# Substitutions at a nanobody interface with the thioesterase PaaI

The nanobody covered a patch of β-strands and adjoining loops on the acyl-coenzyme A thioesterase PaaI from unclassified Lentisphaerota. On this surface, valines and aromatic side chains lay among numerous glutamates, lysines and arginines. All structures and binding effects described here were computed, and none was tested experimentally.

Target sequence: MPVDYEAKKAFLNENDTFAKANGIRLEVLREGYAEAVLEANENSLNGLRTIQGGAIFTVADFAFAGGANSWGEKCIAMSAGIAFVRPGTGKVLRAVAKAVNKGRRSCLFDVEVFDEQTKLVAKVSFTGFFYEK

Starting nanobody: QVKLQESGGGLVQPGESLTLSCAVSVRLSDLSITGWYRQAPGKQREMVASIYLGGITAYLDSVKGRFTVSRDNTKNTVKLQMNSLKPEDTAIYYCNAVRYTEYSRDHYWGQGTQVTVSS

Residues are numbered sequentially along each chain, not by an antibody scheme. Initially, the binder's CDR2 loop lay against target Glu27, Val92 and Glu116, while Ser32 in CDR1 hydrogen-bonded to target Glu35. In CDR3, Tyr100 rested on target Glu35, Arg94, Val96 and Phe114, and Glu102 and Arg105 formed salt bridges with target Arg30 and Glu112, respectively. This design served as the first running best.

## L53R and G54Y

The L53R/G54Y mutant was predicted to bind far more weakly than the starting design. In CDR2, Leu53 had leaned on target Glu27, and the Gly54 backbone had hydrogen-bonded to it. The mutant could not be placed reliably, so crowding by the two larger side chains remained only a possible explanation.

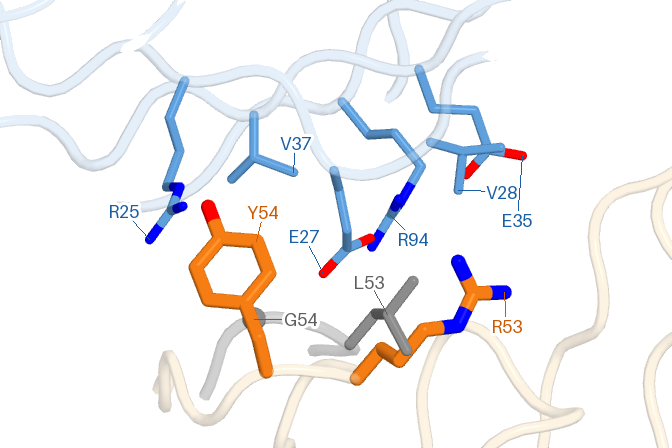
L53R and G54Y near target Arg25, Glu27 and Val28, with old side chains gray, new ones orange and target residues blue. Each close-up shows one of several predicted models, with close polar atoms joined by dashes; the text follows the consensus of the predictions, so the two can differ.

## A58V

A58V was computed to be favorable and entered the running best. In CDR2, Ala58 had touched only target Glu116, whereas valine also reached target Val92, probably filling nonpolar space with its extra methyl groups. Elsewhere, binder Val98 gained contact with target Thr118, and binder Tyr100 lost contact with target Glu35.

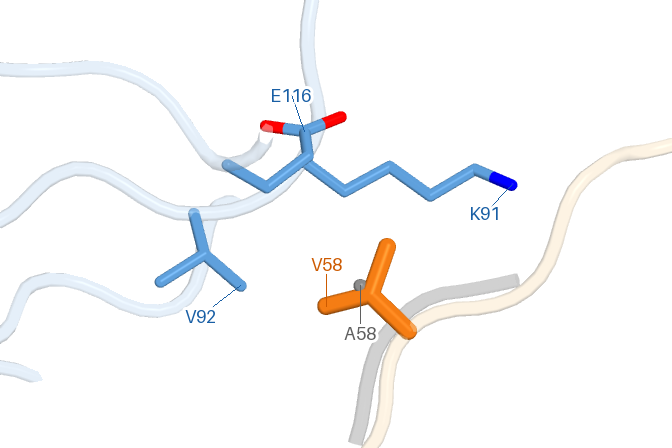
A58V beside target Lys91, Val92 and Glu116.

## Y52M and Y100F

Combining Y52M with Y100F gave a mutant predicted to bind more tightly, and both were carried forward. In CDR2, Met52 retained tyrosine's contact with target Val92 but not those with Arg94 and Glu116. Binder Phe100 preserved the ring's packing and the backbone hydrogen bond to target Tyr33, suggesting that the hydroxyl was dispensable.

Binder Ser32 gained a backbone hydrogen bond with target Arg94, while binder Ile56 left target Val37. Binder Arg105 exchanged its salt bridge for a hydrogen bond to the backbone of target Thr118. Neither substitution could be credited alone.

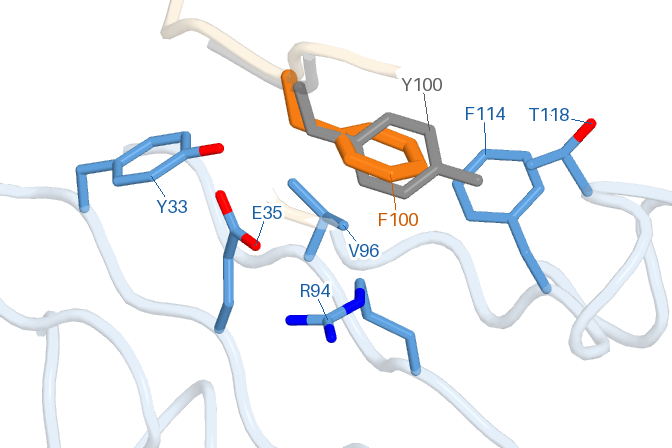
Y100F among target Tyr33, Arg94, Val96 and Phe114.

## G54S

G54S left predicted binding essentially unchanged and was not retained. Serine kept this CDR2 position's backbone hydrogen bond to target Glu27 and added packing and a side-chain bond to the same residue. The costs of shedding water and losing glycine's conformational freedom may have offset those additions.

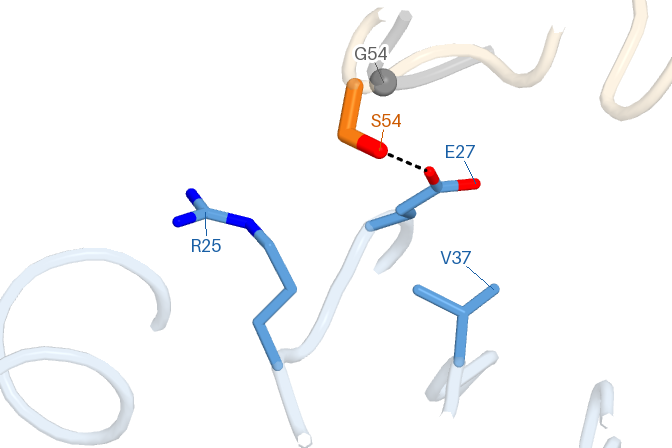
G54S with target Arg25, Glu27 and Val37.

## E102R and H107N

Together, E102R and H107N were computed to be roughly neutral, so the running best stood. In CDR3, Glu102 had paired with target Arg30 and rested against Tyr33, whereas arginine made backbone-mediated hydrogen bonds with target Glu31 and Lys98. Binder Asn107 largely gave up histidine's hydrogen bond and packing with target Thr118. The new bonds, including one from the binder's Thr101 backbone to target Lys98, may have compensated.

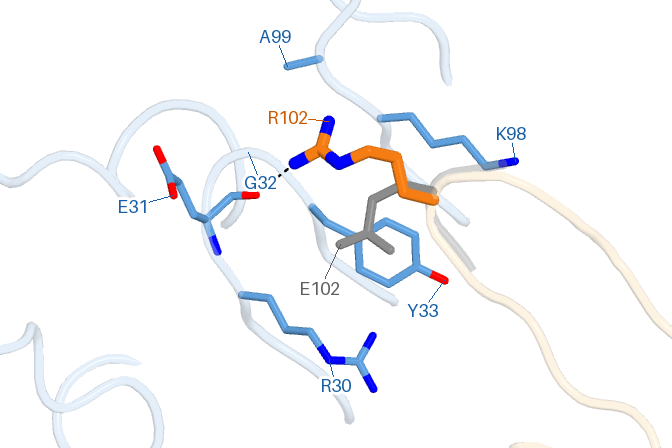
E102R near target Arg30, Glu31, Tyr33 and Lys98.

## I56F and T101A

The pair I56F and T101A was computed to be strongly unfavorable. In CDR2, Phe56 kept isoleucine's contact with target Glu39 and added Val92. In CDR3, Thr101 had only grazed the target, while alanine formed a backbone hydrogen bond to target Lys98. These added contacts did not explain the decline.

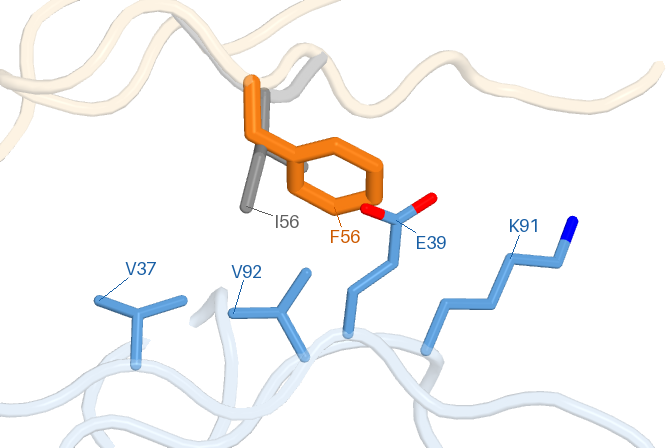
I56F beside target Val37, Glu39, Lys91 and Val92.

## T101I and R105E

With T101I and R105E, the nanobody was predicted to bind much more weakly. Binder Glu105 scarcely reached target Phe114 and Thr118, both of which arginine had engaged. Binder Ile101 gained a backbone bond to target Lys98, but its neighbor Glu102 lost target Arg30 and Tyr33. Placing a negative charge near target Glu112 may also have contributed.

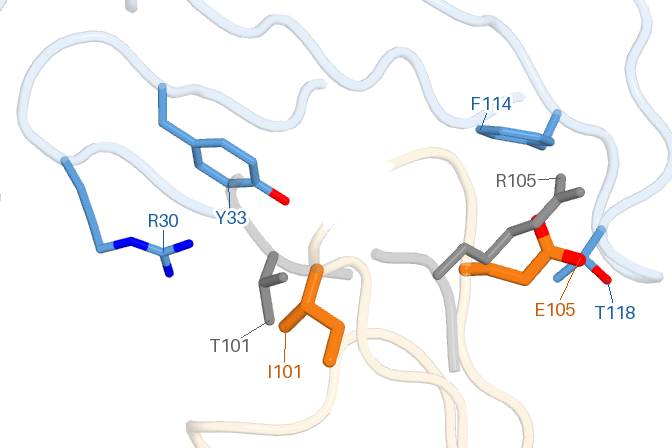
R105E and T101I with target Arg30, Tyr33, Phe114 and Thr118.

## F100W

F100W was computed to be unfavorable. Like phenylalanine, tryptophan lay against target Arg94, Val96 and Phe114, but the backbone bond to target Tyr33 disappeared. Binder Glu102 also lost target Tyr33, and binder Val58 lost target Lys91. Despite gains at binder Thr101 and Arg105, the larger ring appeared to disturb the fit of CDR3.

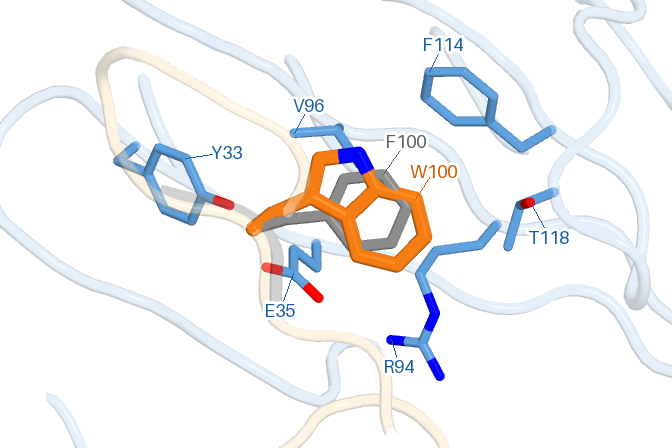
F100W among target Tyr33, Arg94, Val96 and Phe114.

## F100E and R105V

The F100E/R105V mutant was predicted to bind far more weakly. It had no dependable bound orientation, leaving its contacts unknown. Both original CDR3 residues had covered target Phe114. Glutamate presumably suited that nonpolar patch poorly, and valine lacked arginine's reach and hydrogen-bonding groups.

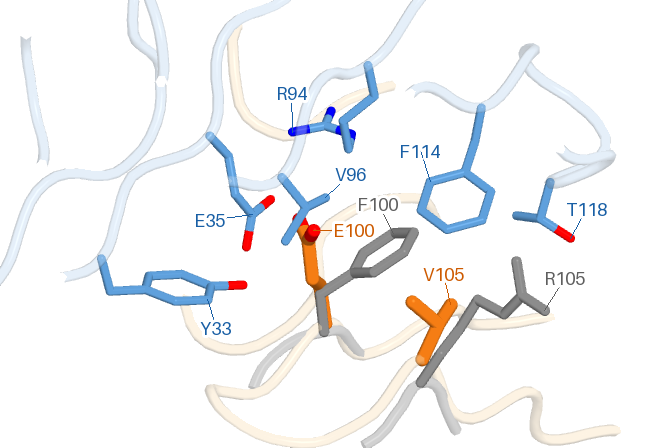
F100E and R105V laid onto the earlier design's pose, near target Val96, Phe114 and Thr118.

## Y103K

Predicted binding was about the same with Y103K, which was not adopted. Tyrosine and lysine each merely brushed target Lys98, suggesting that this CDR3 side chain lay at the margin of the interface. The backbone bond from binder Thr101 to target Lys98 appeared again, without evident benefit.

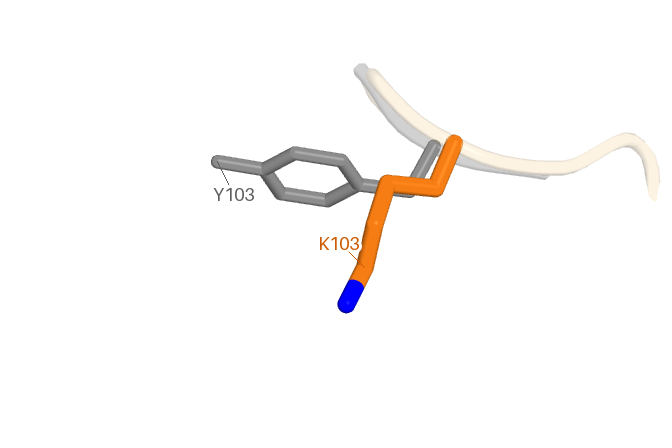
Y103K, with no target residue close enough to be drawn.

## T101V

On its own, T101V was computed to be unfavorable. Replacing the lightly contacting threonine brought a backbone bond to target Lys98, but binder Glu102 lost target Arg30 and Tyr33, as in the mutant containing T101I. Because valine resembles threonine in shape, the hydroxyl may have helped to organize CDR3.

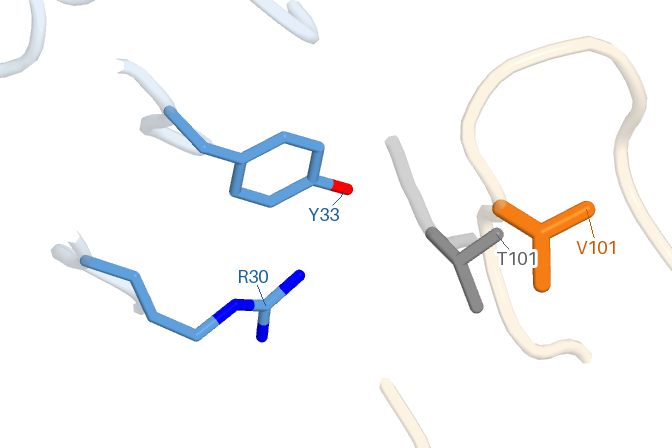
T101V near target Arg30 and Tyr33.

## F100R

The F100R mutant was predicted to bind much more weakly. No trustworthy complex emerged, but the substitution had replaced the ring covering target Val96 and Phe114 with a positive charge that target Arg94 could repel. This single change supported a preference for an uncharged ring at binder position 100.

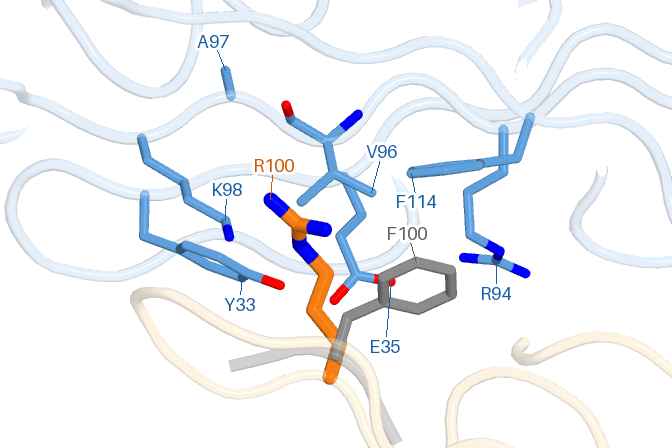
F100R laid onto the earlier design's pose, among target Arg94, Val96, Lys98 and Phe114.

## L53Y

L53Y was computed to be highly unfavorable. Binder Leu53 had only skimmed the target in the running best, whereas tyrosine pressed against target Glu27. However, binder Ser32 lost its hydrogen bond to target Glu35 and its packing with Arg94, and binder Arg105 lost its bond to target Thr118. Accommodating the ring in CDR2 may have shifted the whole nanobody.

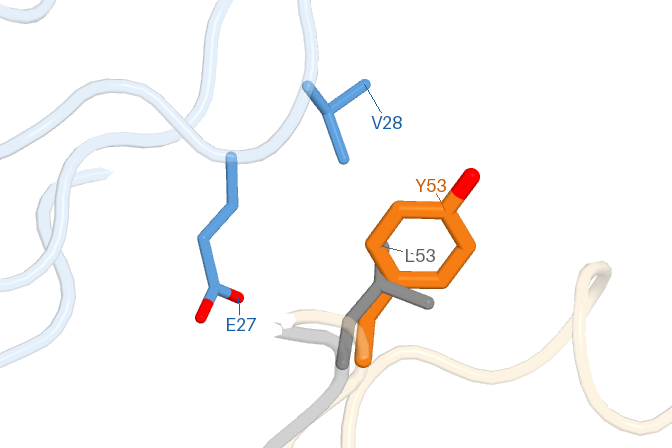
L53Y beside target Glu27 and Val28.

## I33R and R105Y

A mutant carrying I33R and R105Y was predicted to bind far more weakly. In CDR1, Ile33 had sat just at the reach of target Arg94, Glu116 and Thr118, while binder Arg105 had engaged target Phe114 and Thr118. The mutant's placement was too uncertain to show which substitution was responsible.

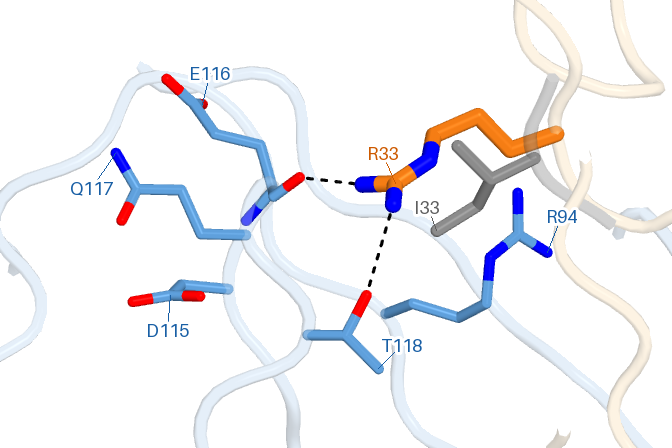
I33R near target Arg94, Glu116 and Thr118.

## R105N and H107N

R105N with H107N was computed to be favorable, and this mutant became the running best. In CDR3, Asn105 replaced arginine's contacts at target Phe114 and Thr118 with hydrogen bonds to target Lys98 and Glu112. An amide both accepts and donates hydrogen bonds, which plausibly suited this oppositely charged pair.

Binder Asn107 lost histidine's hold on target Thr118 and found no lasting partner. Elsewhere, binder Met52 reached target Glu116, and the binder's Thr101 backbone bonded to target Lys98. The contacts pointed toward Asn105, although neither substitution was tested alone.

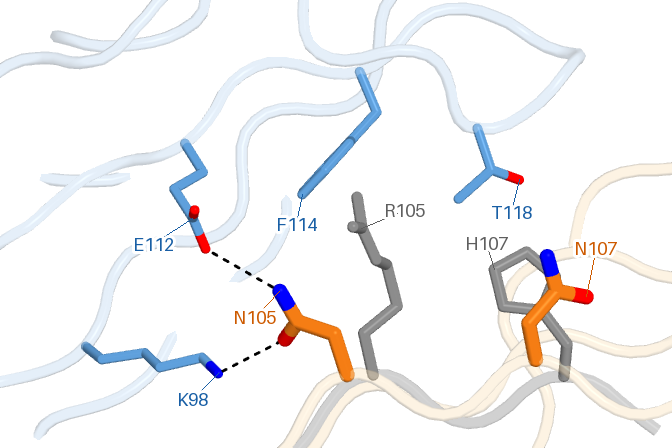
R105N and H107N with target Lys98, Glu112, Phe114 and Thr118.

## M52R and E102L

Adding M52R and E102L was computed to be strongly unfavorable. Binder Arg52 kept methionine's contact with target Val92 but lost Glu116, despite their opposite charges. Binder Leu102 lay against target Tyr33 and Lys98 but could not form the salt bridge with Arg30. Binder Met47, in the framework, also lost target Glu116 and Gln117, and binder Ser32 lost its backbone bond with target Arg94, suggesting a broader disturbance.

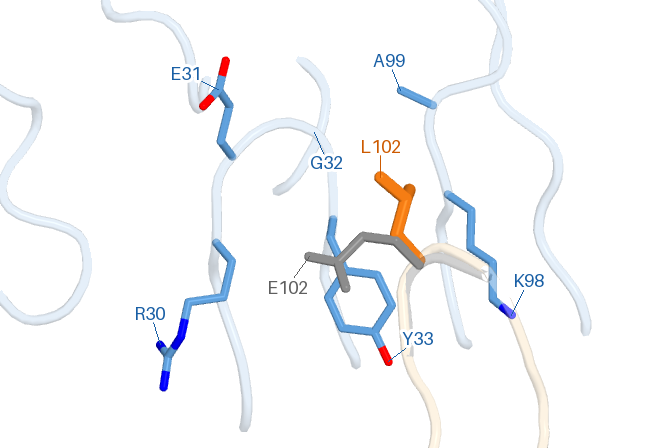
E102L near target Arg30, Tyr33 and Lys98.

## Final design and target preferences

The best design overall carried Y52M, A58V, Y100F, R105N and H107N. Its interface was modeled with confidence, and it was predicted to bind far more tightly than the starting nanobody.

Final sequence: QVKLQESGGGLVQPGESLTLSCAVSVRLSDLSITGWYRQAPGKQREMVASIMLGGITVYLDSVKGRFTVSRDNTKNTVKLQMNSLKPEDTAIYYCNAVRFTEYSNDNYWGQGTQVTVSS

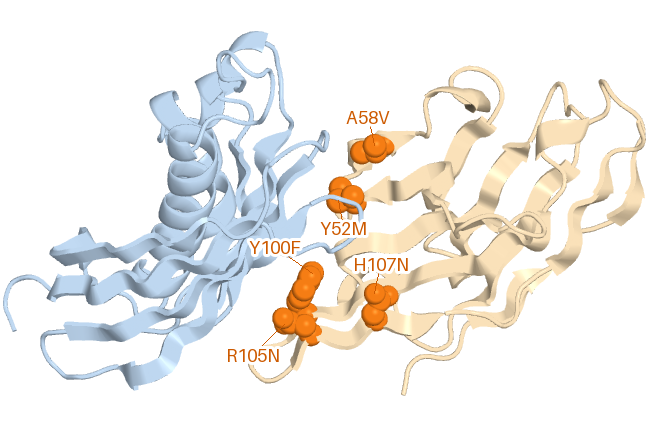
The final complex, with the target pale blue, the binder pale orange and side chains that differ from the start as orange spheres.

The predictions favored a phenyl ring at binder position 100, over target Arg94, Val96 and Phe114, and moderately sized nonpolar side chains at binder positions 52 and 58, against target Val92 and Glu116. Around these, the preferred design matched polar partners: binder Ser32 with target Glu35, binder Asp61 with target Lys91, binder Glu102 with target Arg30, and binder Asn105 with target Lys98 and Glu112. Threonine was preferred at binder position 101, while position 54 tolerated serine and position 103 lysine.

In the binder, the predictions argued against charge or a larger ring at position 100, tyrosine at 53 and nonpolar replacements at 101. Arginine at 33, 52 or 53 and aromatic rings at 54 or 56 were also disfavored, though only in double mutants. Overall, they favored modest side chains that fitted the existing interface over bulkier ones that gained a local contact at the expense of others.